# Interface mutations in a nanobody against a Phnomibacter Hsp90 activator homologue

Target sequence: MFPKALEIVKALSEDFQIHISTHVLADIETVWQCFTQPEHVTQWNQASDDWHTPHAEADLRVGGSFTHRMEAKDGSMGFDFIGTFDVVEPFTRLAYHMEDGRKVNVTFTETDTGTQVHEAFDPEYENSFELQYAGWGAILESFRQYTEGQHE

Starting nanobody (VHH): QVQLQQSGGGLVQAGGSLRLSCAASGRTFSDLNAGWFRQAPGKEREFVGGIGRFLNPTTYADSVRGRFTISRDDAKATVYLQMNSLKPEDTAVYYCATTDPFRALGRDDRFDIWGQGTQVTVSS

The target was an Activator of Hsp90 ATPase homologue 1/2-like C-terminal domain-containing protein from Phnomibacter, possibly a single domain of it. All structures and binding outcomes here were predicted computationally, and none came from an assay. Numbering runs sequentially along each chain and follows no antibody scheme.

The site combined a helix bearing target L131, G135, W136 and I139, strand residues M70 and F79, and loops carrying D50, W51, D74, M77 and N127. The nanobody initially engaged it through CDR2, CDR3 and D31 of CDR1. Each step modified the best design so far, and all mutations were in the binder.

## Step 1: R53->I and F102->L

As a variant of the starting design, R53->I with F102->L was predicted to be a much weaker binder. R53 in CDR2 had rested on target L131, while F102 in CDR3 had contacted A47, L131, A134 and G135. The variant could not be placed reliably. Lost aromatic surface or lost charge might have been responsible, and both mutations were discarded.

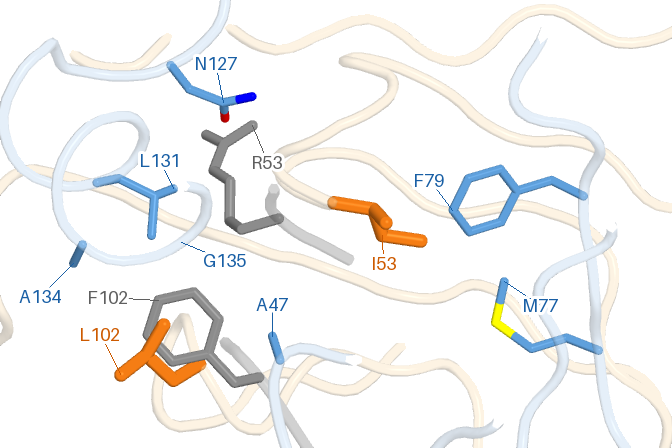
R53->I and F102->L near target A47, N127, L131, A134 and G135, with old side chains gray, new ones orange and target residues blue. Throughout, dashed lines are the polar contacts of just the one model drawn; only those that persist from model to model count as bonds in the text.

## Step 2: P57->Q

When P57->Q was introduced into CDR2, predicted binding was greatly weakened. The proline had lain against target F79, and no dependable complex emerged without it. A polar amide was probably a poor partner for that aromatic ring, so the proline stayed.

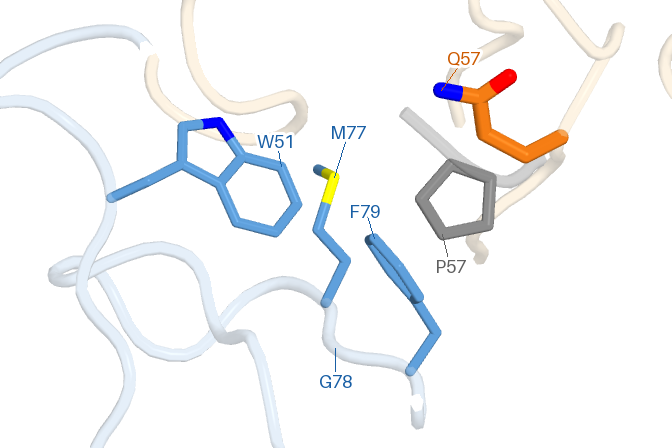
P57->Q, overlaid on the earlier design's pose, near target W51, M77 and F79.

## Step 3: F102->S

The main finding for F102->S was that it severely weakened the modelled interaction. Small target residues A47, A134 and G135 had left room for the phenyl ring beside L131. Serine presumably could not fill this nonpolar space, although the variant's position was too uncertain to show it. F102 was retained.

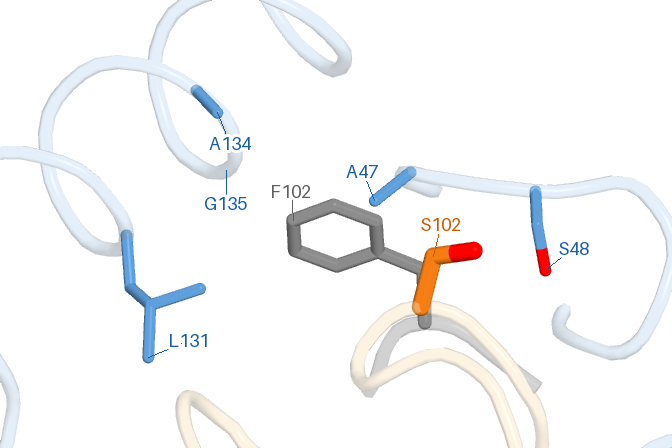
F102->S near target A47, S48, L131, A134 and G135.

## Step 4: L105->W

Seemingly, the L105->W variant's predicted affinity was lower than that of the best design so far. Tryptophan preserved this CDR3 position's contact with target M77 and added a backbone hydrogen bond to S76. In CDR2, however, F54 lost target I139, L55 lost M70, and N56 moved from W51 to M77. The bulky indole may have disturbed the seating of CDR2, and it was rejected.

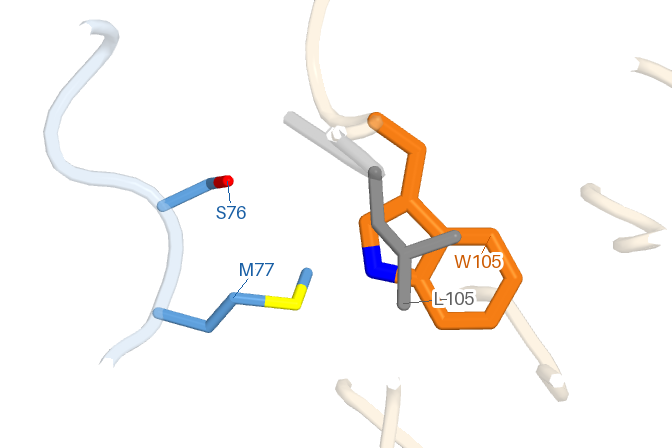
L105->W beside target S76 and M77.

## Step 5: L55->D and A104->L

The prediction for L55->D with A104->L was strongly affinity-reducing. L55 in CDR2 had touched target M70 and F79, and A104 in CDR3 had sat against D50, hydrogen-bonding to it through the backbone. No credible binding geometry resulted. Either a charge on the hydrophobic patch or crowding near D50 could have explained this, and neither mutation was kept.

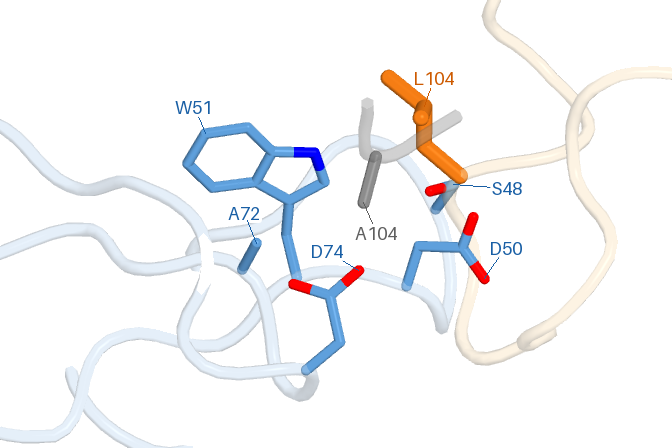
A104->L, overlaid on the earlier design's pose, near target S48, D50, W51 and D74.

## Step 6: F54->G

As a variant of the best design so far, F54->G was predicted to be a weaker binder. This CDR2 ring had covered target L131, Q132, G135, W136 and I139. Glycine kept only the backbone hydrogen bond to N127, and neighboring L55 lost target M70. Nonpolar coverage of the helix appeared to matter, and F54 remained.

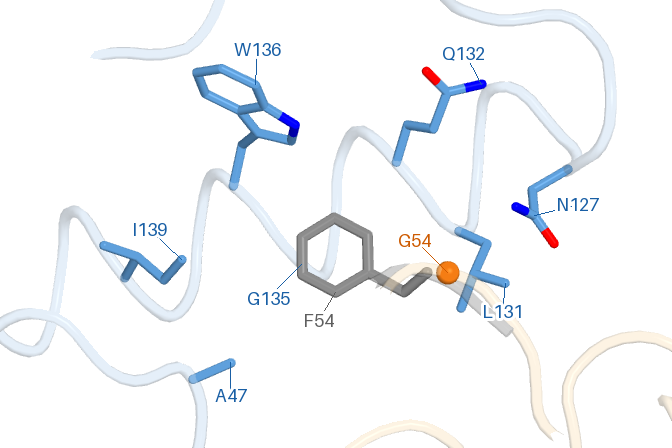
F54->G near target N127, L131, Q132, G135, W136 and I139.

## Step 7: G52->V and R107->K

When G52->V and R107->K were introduced together, predicted binding improved. G52 in CDR2 had made no persistent contact, whereas valine reached target W51 and M77. In CDR3, lysine stayed against target D74 but lacked the earlier backbone hydrogen bond.

Nearby, binder R53 left L131 and hydrogen-bonded to N127, F54 exchanged its bond to N127 for contact with A47, and N56 lost W51. Filling nonpolar space with valine was a plausible source of the gain, but neither mutation was tested alone. Both were carried forward.

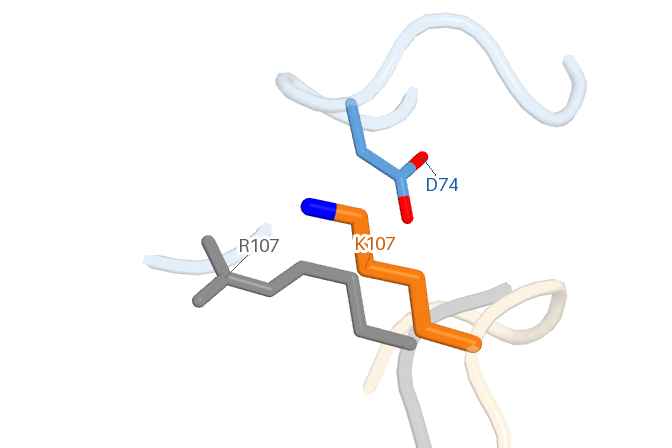
R107->K beside target D74.

## Step 8: D31->T and K107->M

The notable result for D31->T with K107->M was a much weaker computed interaction. D31 in CDR1 had hydrogen-bonded to target S128 and touched L131, while K107 had lain against acidic D74. The pair removed both charges and left the binding mode unresolved. Either polar partnership might have mattered, and both mutations were dropped.

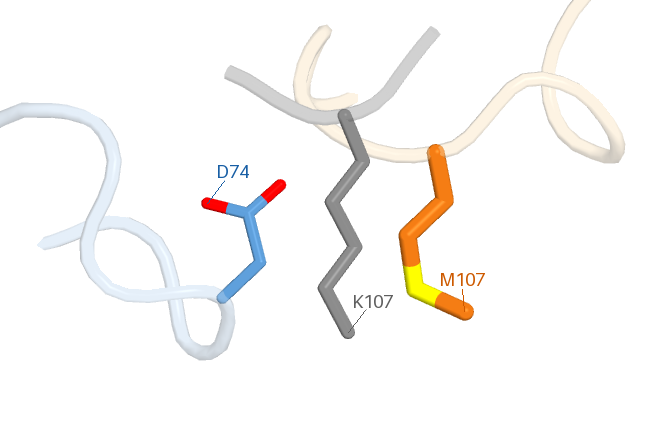
K107->M beside target D74.

## Step 9: P57->L and L105->I

Apparently, the variant with P57->L and L105->I had a higher predicted affinity than the best design so far. Leucine at 57 kept target F79 and added M77. I105 only grazed D74, S76 and M77, giving up the leucine's packing on M77 and backbone bond to S76.

Binder T59 gained a hydrogen bond to the S76 backbone, L55 traded M70 for W51, and F54 regained its N127 bond while losing A47 and I139. CDR2 may have taken over the coverage of M77, though the individual contributions were not separated. Both mutations were adopted.

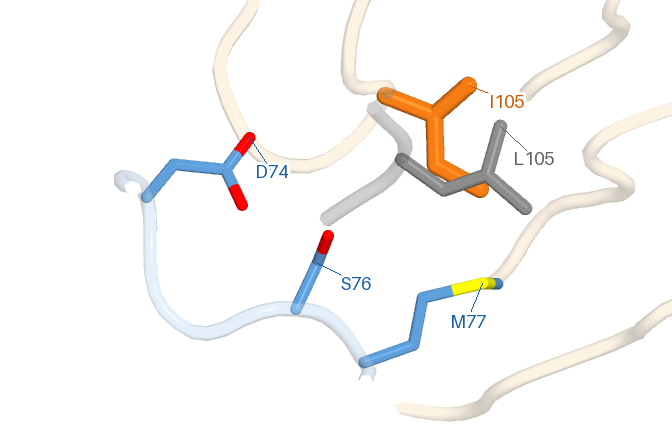
L105->I near target D74, S76 and M77.

## Step 10: L57->V and F102->L

L57->V with F102->L was classed as strongly affinity-reducing in the predictions. Valine kept target M77 but lost F79. Leucine at 102 kept A47, G135 and the backbone bonds to S48 and W51, but lost L131 and A134.

Binder A104 gained W51, R53 lost its bond to the E126 backbone, and D31 approached the like-charged target E130. Both smaller side chains covered less hydrophobic surface, so either could have contributed. Neither was retained.

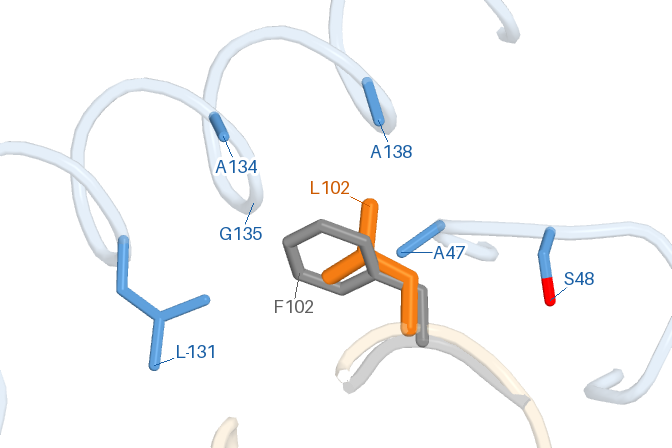
F102->L near target A47, S48, L131, A134 and G135.

## Step 11: D31->E

As a variant of the best design so far, D31->E was predicted to be about equally effective as a binder. Glutamate preserved the hydrogen bond to target S128, suggesting that this position could accommodate a longer carboxylate. With no clear gain, D31 stayed.

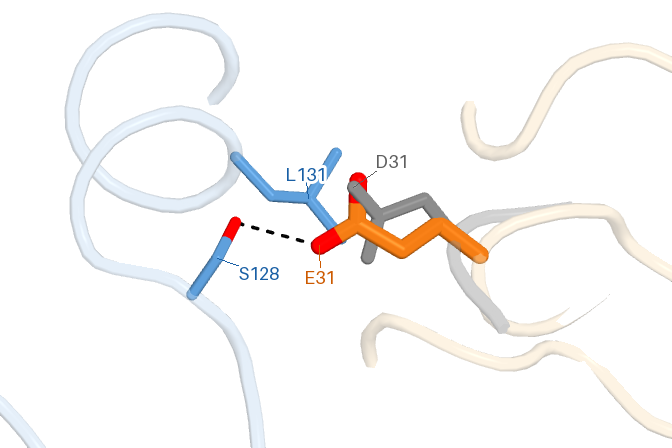
D31->E near target S128 and L131.

## Step 12: F54->D and R110->A

When F54->D and R110->A were introduced, predicted binding was sharply weakened. F54 had been touching target L131, with a backbone bond to N127, and R110 in CDR3 had formed a salt bridge with D50. The model found no trustworthy arrangement. A carboxylate beside the nonpolar helix and the removal of D50's charge partner were both possible causes, and the pair was discarded.

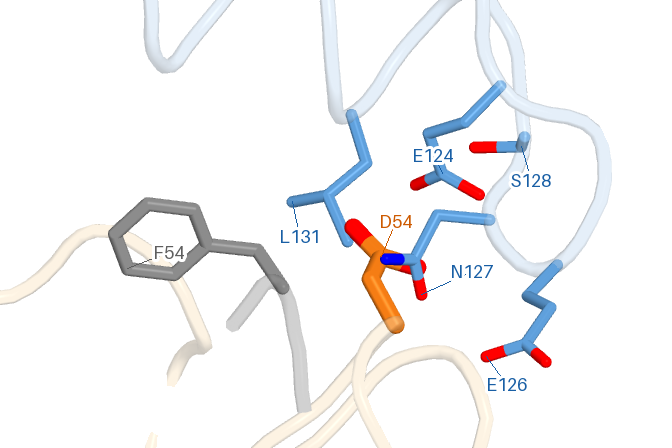
F54->D, overlaid on the earlier design's pose, near target E124, E126, N127 and L131.

## Step 13: L55->F

The key point about L55->F was that it strengthened the modelled interaction. Phenylalanine retained target W51 and F79 and also reached M70, probably filling this aromatic and methionine-lined patch more completely. Binder N56 gained hydrogen bonds to E124 and N127, and framework R72 formed a salt bridge with E126, while F54 lost its backbone bond to N127. The mutation was carried forward.

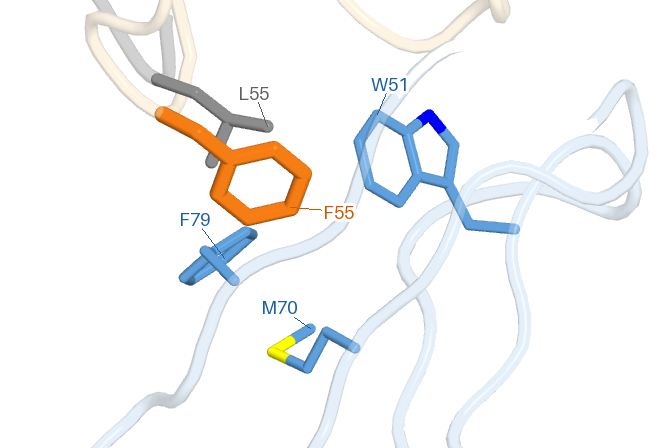
L55->F among target W51, M70 and F79.

## Step 14: L57->P

Seemingly, the L57->P variant's predicted affinity was far below that of the best design so far. The restored proline touched target M77 but not F79. The N56 hydrogen bonds and the R72 salt bridge also disappeared. Proline had reached F79 in the starting design, so its short, rigid ring presumably suited the remodelled loop less well. L57 was kept.

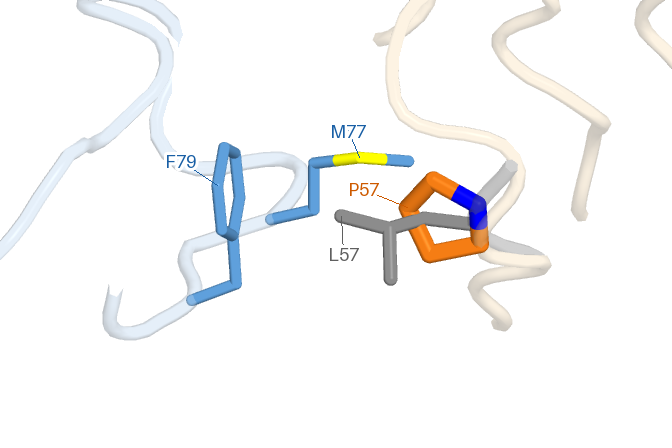
L57->P beside target M77 and F79.

## Step 15: N56->S

The prediction for N56->S was essentially affinity-neutral. Asparagine had hydrogen-bonded to target E124 and N127 and rested on E126, whereas serine hydrogen-bonded to E126 and N127. The salt bridge from binder R72 was lost, suggesting that this polar network could rearrange at little cost. N56 remained.

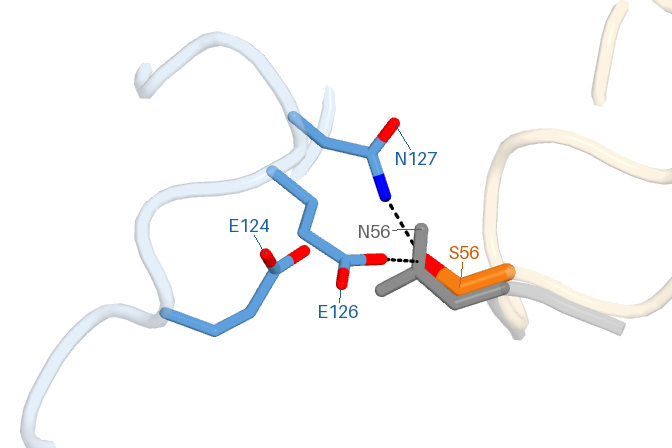
N56->S near target E124, E126 and N127.

## Step 16: R103->M and R110->K

As a variant of the best design so far, R103->M with R110->K was predicted to bind about as well. In CDR3, methionine lay against target D50 as R103 had, and lysine maintained the salt bridge while also packing against D50. Binder R53 lost a hydrogen bond to N127 and R72 lost E126. A cation at 110 appeared sufficient for D50, but the pair offered no advantage and was not adopted.

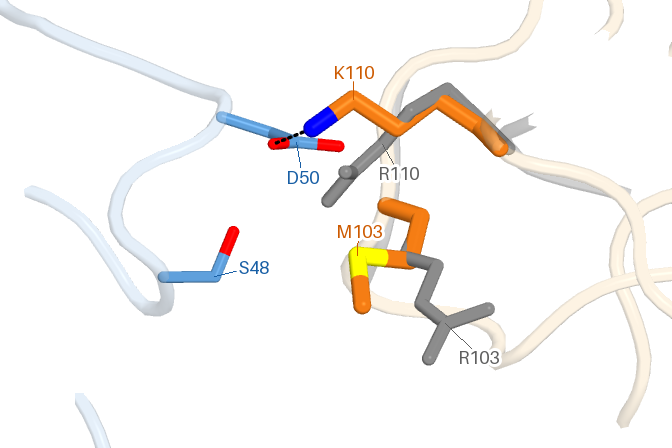
R103->M and R110->K near target S48 and D50.

## The final design

Final sequence: QVQLQQSGGGLVQAGGSLRLSCAASGRTFSDLNAGWFRQAPGKEREFVGGIVRFFNLTTYADSVRGRFTISRDDAKATVYLQMNSLKPEDTAVYYCATTDPFRAIGKDDRFDIWGQGTQVTVSS

The best design overall came from step 13 and carried G52->V, L55->F, P57->L, L105->I and R107->K. It was predicted to bind far better than the starting nanobody, with a confidently modelled interface.

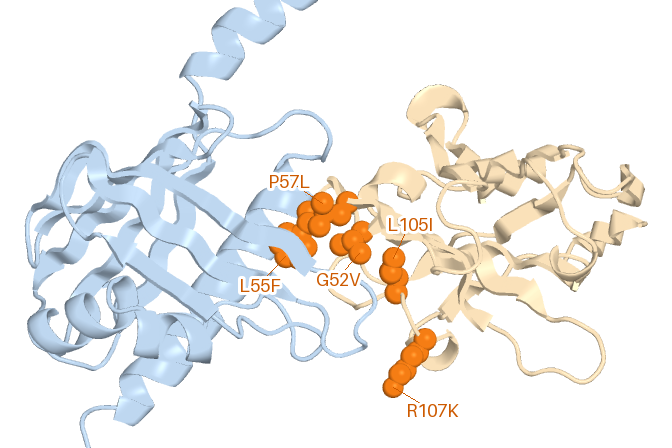
The final complex, with the target pale blue, the binder pale orange and side chains that differ from the start as orange spheres.

## What the predictions favored at this site

The predictions favored a hydrophobic CDR2 face, with binder V52, F55 and L57 covering target W51, M70, M77 and F79. Single mutations supported phenylalanine over leucine at 55 and, in the remodelled loop, leucine over proline at 57. Valine at 52 was supported only as part of a pair. Binder F54 and F102 covered the target helix around G135, and every variant replacing either ring fared worse.

Around this core, the favored designs kept a carboxylate at binder 31 for target S128, a small polar residue at 56 for the loop around N127, and cations at 107 and 110 near D74 and D50. Conservative exchanges were tolerated there, although the need for those charges was not tested in isolation.

The predictions argued against glycine at 54, serine at 102, glutamine at 57 and tryptophan at 105. Aspartate at 54 or 55 and leucine at 104 also looked best avoided, with the caveat that each appeared only alongside another mutation.